A largely helical surface that mixes charged, polar and hydrophobic side chains poses a problem of compensation: a binder must cover the nonpolar patches while repaying each polar group for the water it loses. Here that surface belongs to a phage tail assembly chaperone-like domain-containing protein from Alteromonadales, and the binder is an antibody Fv.

Target sequence: MESQVSDFENQMPAEQLLAESKWATVKAIRDAHLKATDWVVVKHQEVGEALPEEFVAYRQALRDIPQTFDNPDEVVWPQKPAI

Starting design: VH: EVQLVESGGGLVQPGGSLRLSCAASGFSLSRFYMNWVRQAPGKGLEWVGEIESEDDGGTTHYAESVKGRFTISRDDSKNSLYLQMNSLKTEDTAVYYCAREKAIIVGPYATIKTLDPWGQGTTVTVSS VL: DIVMTQTPLSLSVTPGQPASISCKSSQSLVYVDGYNRLNWVLQKPGQSPQRLIYEASTRFSGVPDRFSGSGSGTDFTLKISRVEAEDVGVYYCMQMKSLPTFGQGTKLEIK

A model of the two together, with the target as the first chain:
């Protein structure tokens, strides 16, 4: 127990821990943006229609945020398409 | 320097099992979706599967040729990706690469995907 | 699955001459946004694959400008204006509109 905890903490510099905290905040905001457009997905599913491609691209760009930017302070949020 | 290093390849008999590892350095694996791609001797590249980040649910997707036999997992605390291969067949003989899935902004609400970097590969030979 | 078909499967080119590789997809790789989810990848002899081009036509940093990509939707082309010895290897198109799939590869050799 103590050796595993010690090894874990020795392998994670303070700079990395701060970045992980900032990324958690970015992901929470990203998830809120996804949730805000879930209704568009449900609406189209209910009428048997495909999700408009702008929303497919927008929601994909949101999911891609952690893989797009190296620095969480430099995140640029995609623009939501007109409904 | 962003780098991926695969290990764990070897010679195994049909029906056997093998576990591959991919160690990441120079970046935190936790943010990224990760992929396995293989190349049979003298053949082209074949996508094997993908694992999403844990925060996005850790969902895995597989090529039909390996579904049910291969399992991708990740251990973000060790910055490592794994491929468990069971019920191996001779057609699974290949060099196995891990690759990081990265996104690039191309428009105001659009990204595209790429694989960068790729590891050096590890060789799996399935033969009796 | 989106099937990627490359032609030719092999090229033998005199140094300094151009080369052209075609890649066709079974489905459109673009949304209404106009951005093609098509990558080109090079595997040099004895090496792992390396990135060349994304979004059908945009070179990655460090890729020489003799490499150019074009096309949209389902039809794509990679051109090398003047082939050099270090350009030998196998070229793959790869789509990432959905789960990745590769073309069969085009082996480029110097004659």

All structures and binding changes described here come from computation, not from laboratory measurement. Residues are numbered sequentially along each chain, not by an antibody convention. Each step modifies the incumbent, the best design so far, and is judged against it.

## Step 1: Heavy-chain position 108

Heavy-chain Pro108→Met replaces a CDR-H3 proline that rests against target Gln79 and shares a backbone hydrogen bond with it. Given this substitution, binding is expected to be essentially unaltered. Methionine keeps the packing without the hydrogen bond, which therefore seems dispensable. Proline stays.

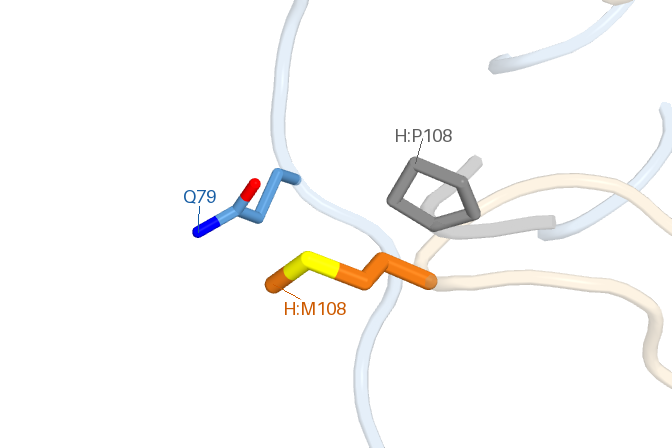
Heavy-chain Pro108→Met beside target Gln79, with the old side chain gray, the new one orange and the target's residues blue. These views use one predicted model apiece and draw its polar contacts as dashes; the text follows the consensus of the predictions, so the two can differ.

## Step 2: Three loops together

Heavy-chain Arg31→Gly, Tyr109→Phe and Thr111→Glu accompany light-chain Val30→Thr. Arg31 lies against target Trp23 and Pro66 and hydrogen-bonds to the backbone of Pro66 and Phe69. Tyr109 touches target Glu54 and Tyr58, Thr111 touches target Ala61 and hydrogen-bonds to Asp64, and Val30 has no steady partner.

Relative to the incumbent, the set is predicted to disfavor complex formation and is discarded. No reliable geometry emerges, though a carboxylate near target Asp64 and the loss of Arg31 are both plausible liabilities.

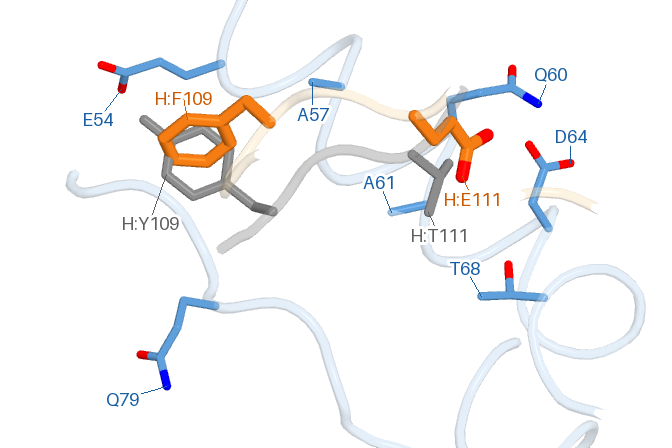
Heavy-chain Tyr109→Phe and Thr111→Glu with target Glu54, Ala61 and Asp64.

## Step 3: CDR-H1 and CDR-H3

Heavy-chain Arg31→Val, Ile105→Tyr, Ala110→Phe and Lys113→Ser come together. Besides Arg31's contacts, they involve Ile105's packing against target Thr68 and Phe69, Ala110's glancing contact with target Ala61, and Lys113's salt bridge to target Asp64.

There is reason to expect weaker binding, so the incumbent stands. The complex cannot be modelled with confidence; lost positive charge or added aromatic bulk could be responsible.

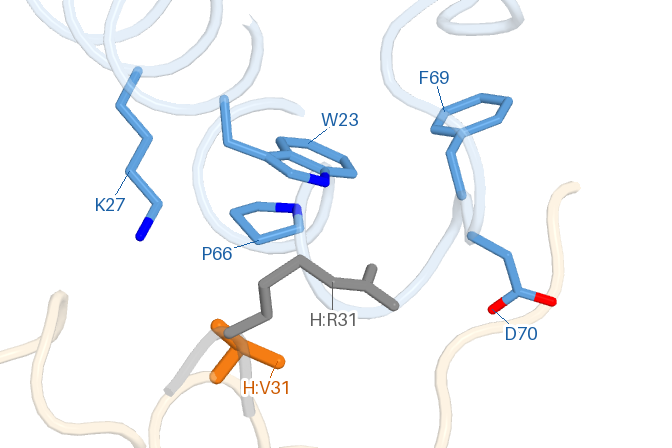
Heavy-chain Arg31→Val with target Trp23, Pro66 and Phe69.

## Step 4: Light-chain position 31

Light-chain Tyr31→His changes a CDR-L1 ring that leans on target Val56. The model expects about the same binding, and tyrosine is retained. Histidine makes no persistent contact, suggesting that this packing contributes little.

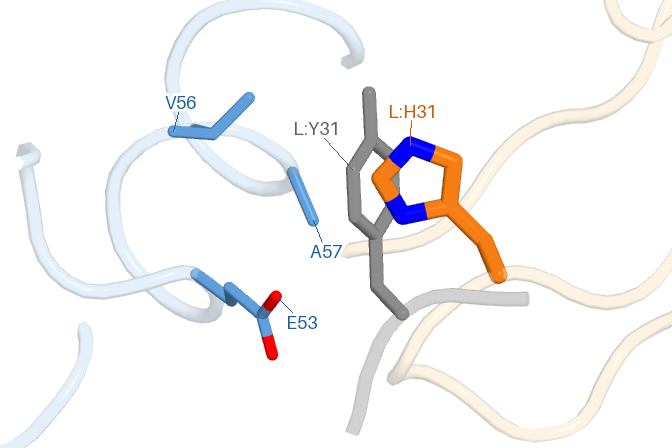
Light-chain Tyr31→His with target Glu53, Val56 and Ala57.

## Step 5: Heavy-chain positions 101 and 103

Heavy-chain Glu101→His and Ala103→Asn both lie in CDR-H3. Glu101 only grazes target Gln67, whereas Ala103 nestles among target Asp64, Gln67 and Thr68, pairing backbones with Gln67.

In the prediction, the pair disfavors complex formation and is dropped. No dependable arrangement is found. Asparagine may crowd a space suited to alanine, but neither substitution is tested alone.

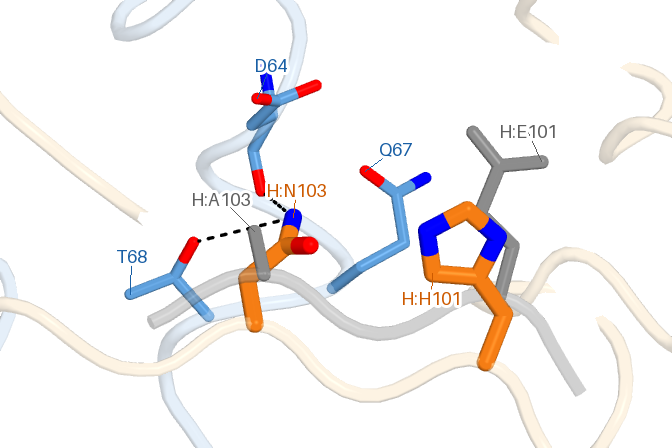
Heavy-chain Ala103→Asn and Glu101→His with target Asp64, Gln67 and Thr68.

## Step 6: Heavy-chain position 109

Heavy-chain Tyr109→Arg replaces the CDR-H3 ring lying against target Glu54 and Tyr58. There is reason to expect much stronger binding, and this variant becomes the incumbent.

Arginine forms a salt bridge with target Glu54, lies along Tyr58, Gln79 and Pro81, and hydrogen-bonds to the Gln79 backbone. Light-chain Val32 also gains contact with target Val56 and Ala57. A flexible polar side chain may fit between the target's helix and loop better than a rigid ring.

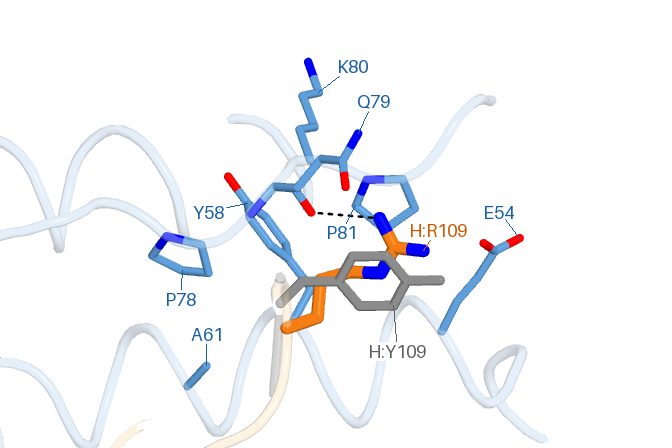
Heavy-chain Tyr109→Arg with target Glu54, Tyr58, Gln79 and Pro81.

## Step 7: CDR-H2 and CDR-H3

The substitutions are heavy-chain Glu54→Lys, Asp56→Tyr, Glu101→Gln and Lys113→Arg. In the incumbent, heavy-chain Glu54 has no steady partner, Asp56 and Glu101 merely brush target Arg63 and Gln67 respectively, and Lys113 pairs with target Asp64.

Given these changes, the model expects improved binding, and all are carried forward. Tyr56 hydrogen-bonds to target Arg30 and touches Arg63, Gln101 hydrogen-bonds to target Gln67, Arg113 keeps the salt bridge, and Lys54 remains unengaged. Heavy-chain Arg109 loses its bridge to target Glu54. Shedding negative charge against an acidic target may help, although no single substitution can be credited.

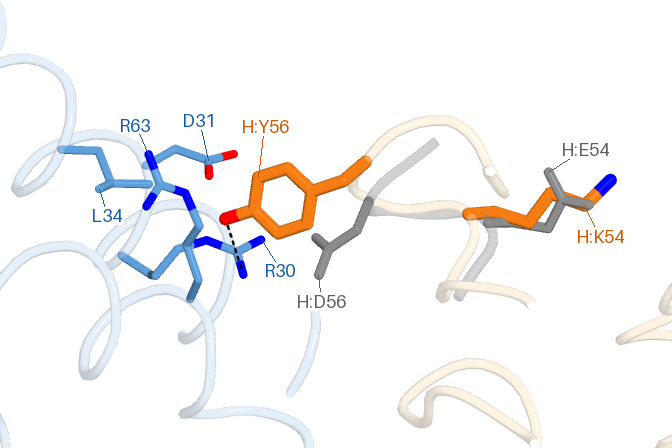
Heavy-chain Asp56→Tyr and Glu54→Lys with target Arg30, Asp31, Leu34 and Arg63.

## Step 8: Four heavy-chain positions

Heavy-chain Phe32→Leu and Tyr33→Ser remove rings that contact target Gln67. With them, Ile105→Leu alters the contact with target Thr68 and Phe69, and Arg109→Ser that with target Tyr58, Gln79 and Pro81.

Relative to the incumbent, predicted complex formation seems unaffected, and the set is not adopted. Leu32 still touches target Gln67, Leu105 shifts to target Val76, and the serines preserve hydrogen bonds to target Gln67 and Gln79. These bonds involve backbone atoms, which may explain the tolerance.

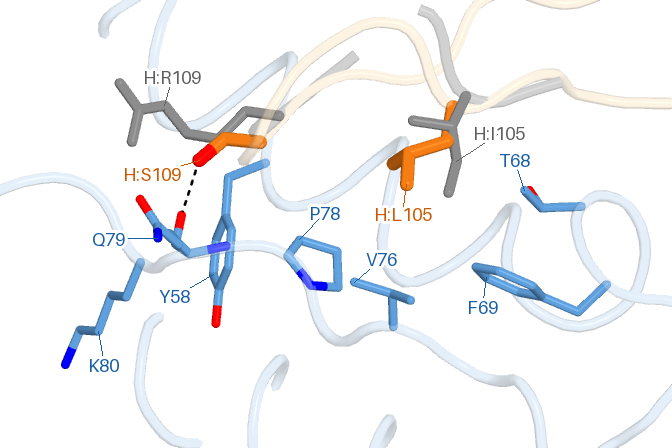
Heavy-chain Arg109→Ser and Ile105→Leu with target Tyr58, Phe69, Val76 and Gln79.

## Step 9: Heavy-chain position 109 again

Heavy-chain Arg109→Thr shortens the side chain that spans target Tyr58, Gln79 and Pro81. Binding is expected to be neither stronger nor weaker, and arginine stays. Threonine touches only target Gln79. Since serine is also tolerated, the gain in step 6 may owe more to removing tyrosine than to arginine's charge.

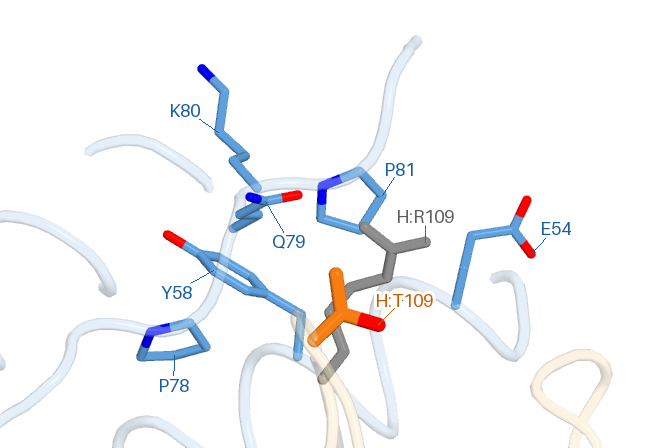
Heavy-chain Arg109→Thr with target Tyr58, Gln79 and Pro81.

## Step 10: Both chains together

Heavy-chain Arg31→Asn, Tyr33→Arg and Thr111→Ile join light-chain Val32→Ile. Arg31 holds the target backbone at Pro66 and Phe69, Tyr33 and Thr111 hydrogen-bond to target Gln67 and Asp64 respectively, and Val32 covers target Glu53, Val56 and Ala57.

Given this set, the model expects greatly diminished binding, and the incumbent remains. Asn31 touches target Pro66 and bonds to Lys27 but loses the backbone bonds. Arg33 disengages, Ile111 keeps only target Ala61, and Ile32 only target Glu53. The combined loss of hydrogen bonds from target Asp64 to Phe69 is a likely cause.

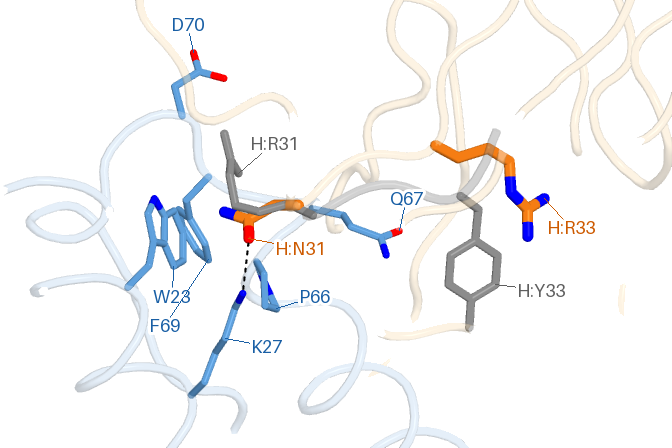
Heavy-chain Arg31→Asn and Tyr33→Arg with target Lys27, Pro66, Gln67 and Phe69.

## Step 11: CDR-H2 and CDR-L1

Heavy-chain Tyr56→Asp removes the ring engaging target Arg30 and Arg63, while light-chain Asp33→Leu replaces a carboxylate that scarcely reaches target Ala57. The pair is predicted to favor complex formation and gives the new incumbent.

Asp56 has no stable contact, but Leu33 lies across target Glu53, Glu54 and Ala57, with a backbone hydrogen bond to Glu53. Heavy-chain Arg109 regains its bridge to target Glu54. Leucine plausibly relieves repulsion from the two glutamates while covering their nonpolar stems.

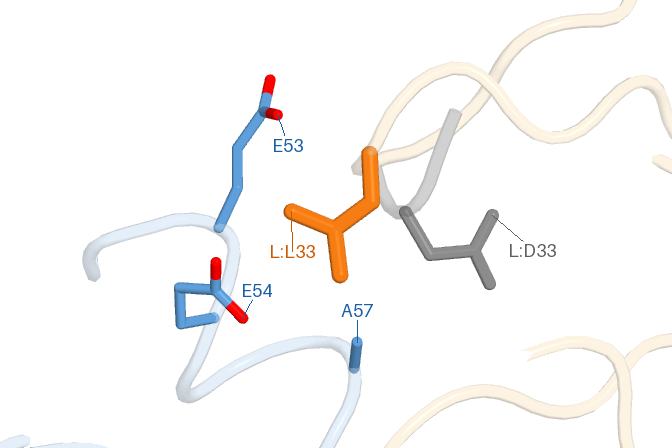
Light-chain Asp33→Leu with target Glu53, Glu54 and Ala57.

## Step 12: Heavy-chain position 56

Heavy-chain Asp56→Tyr restores the ring in place of the unengaged aspartate. There is reason to expect little change in binding, so aspartate stays. Tyrosine hydrogen-bonds to target Arg30 and the Arg63 backbone without evident benefit. This points to light-chain Leu33 as the source of the gain in step 11.

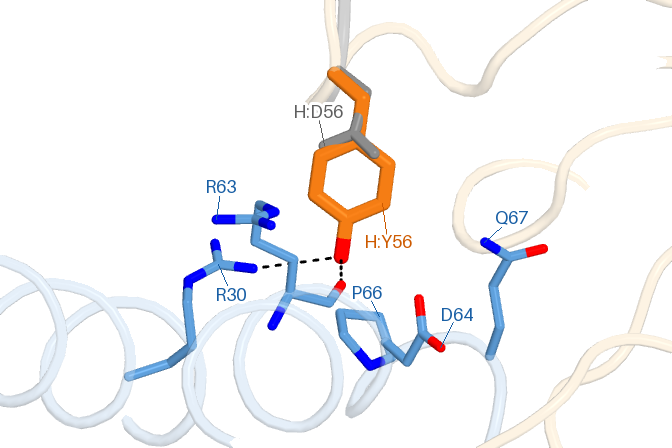
Heavy-chain Asp56→Tyr with target Arg30 and Arg63.

## Step 13: Light-chain position 32

Light-chain Val32→Ala trims a side chain resting on target Glu53, Val56 and Ala57. The model expects essentially unaltered binding, and valine is kept. Alanine reaches the same residues, while heavy-chain Arg109 loses its bridge to target Glu54, again suggesting that this ion pair is optional.

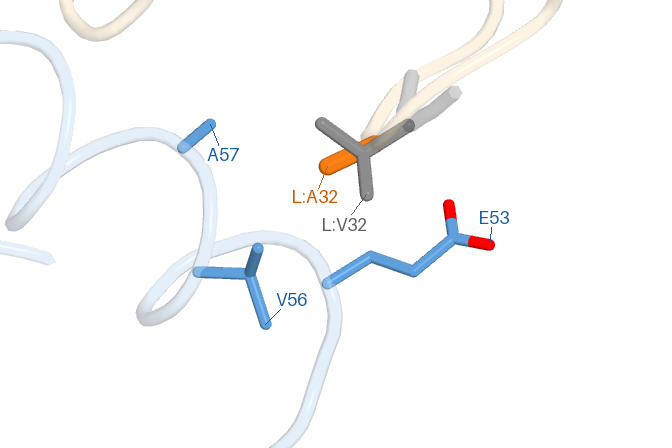
Light-chain Val32→Ala with target Glu53, Val56 and Ala57.

## Step 14: Two aliphatic contacts

Heavy-chain Ile105→His changes the residue against target Thr68 and Phe69, and light-chain Leu33→Ile the one against target Glu53, Glu54 and Ala57. Relative to the incumbent, the pair is predicted to disfavor complex formation and is set aside.

Ile33 reproduces leucine's contacts, but His105 loses target Phe69, and heavy-chain Tyr33 loses its backbone bond to target Gln67. A polar ring at a hydrophobic contact is the likelier cause, though its effect is not isolated.

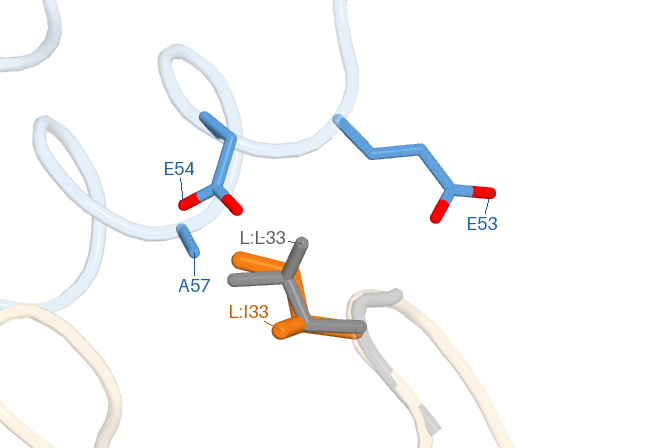
Light-chain Leu33→Ile with target Glu53, Glu54 and Ala57.

## Step 15: Heavy-chain position 113

Heavy-chain Arg113→Lys reverts the salt-bridge partner of target Asp64. Binding is expected to be neither stronger nor weaker, and arginine remains. Lysine makes the same bridge, so either cation appears sufficient, and this position probably does not explain step 7.

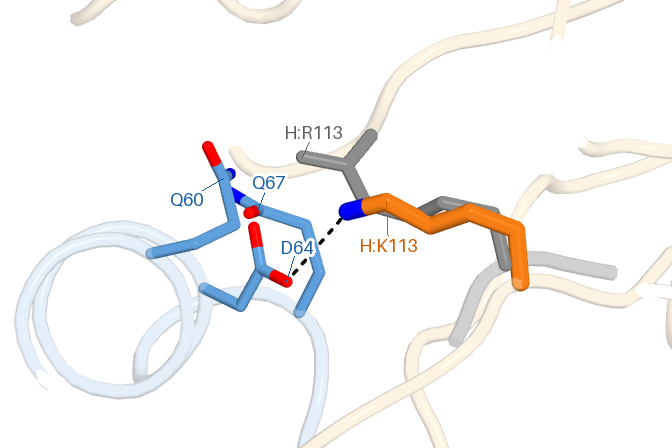
Heavy-chain Arg113→Lys with target Gln60, Asp64 and Gln67.

## Step 16: Heavy-chain position 32

Heavy-chain Phe32→Tyr adds a hydroxyl to the CDR-H1 ring beside target Gln67. Given this substitution, the model expects much the same binding, and phenylalanine stays. Tyrosine keeps the packing and adds a hydrogen bond to target Asp70, which may only repay the cost of displacing water.

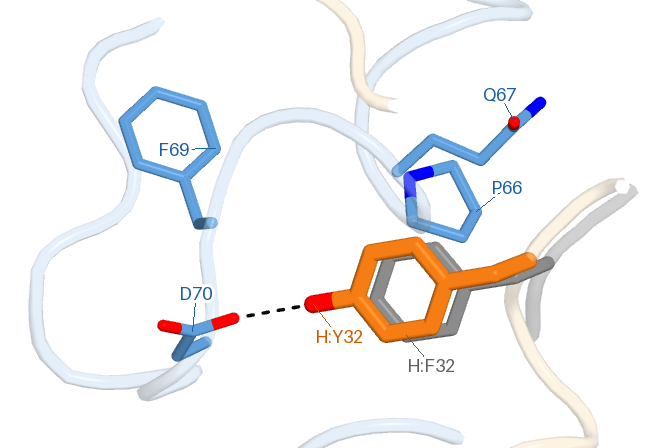
Heavy-chain Phe32→Tyr with target Gln67 and Asp70.

## The resulting interface

The best design is that of step 11, predicted to bind far better than the start, with a confidently modelled interface. It carries heavy-chain Glu54→Lys, Glu101→Gln, Tyr109→Arg and Lys113→Arg, and light-chain Asp33→Leu.

Final design: VH: EVQLVESGGGLVQPGGSLRLSCAASGFSLSRFYMNWVRQAPGKGLEWVGEIESKDDGGTTHYAESVKGRFTISRDDSKNSLYLQMNSLKTEDTAVYYCARQKAIIVGPRATIRTLDPWGQGTTVTVSS VL: DIVMTQTPLSLSVTPGQPASISCKSSQSLVYVLGYNRLNWVLQKPGQSPQRLIYEASTRFSGVPDRFSGSGSGTDFTLKISRVEAEDVGVYYCMQMKSLPTFGQGTKLEIK

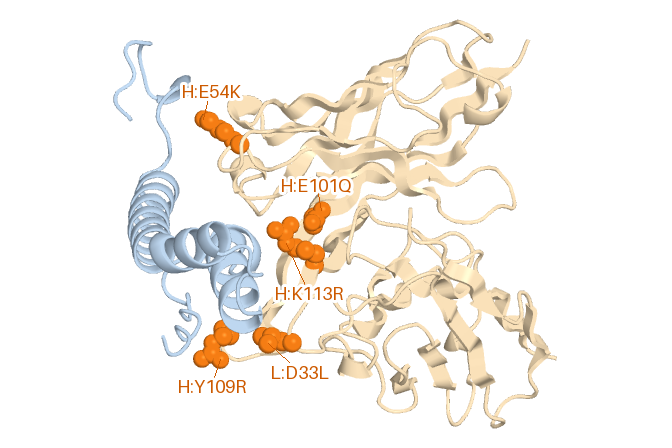
The whole final complex, with the target pale blue, the binder pale orange and the side chains that differ from the start as orange spheres.

The predictions favor a binder centered on the target stretch from Asp64 to Phe69. On the heavy chain, this means arginine at 31, a backbone hydrogen bond from 33, a small residue at 103, an aliphatic one at 105, threonine at 111 and either lysine or arginine at 113. Most of these preferences are inferred from combined substitutions and remain tentative.

The clearest predicted gains lie around target Glu54: a nonaromatic polar residue at heavy-chain 109, where threonine or serine can stand in for arginine, and leucine in place of aspartate at light-chain 33. Extra hydrogen bonds from heavy-chain 32 or 56 bring no evident advantage. The predictions argue against carboxylates facing the target's acidic residues, added bulk at heavy-chain 103, and substitutions that together strip the polar contacts around target Asp64 and Gln67.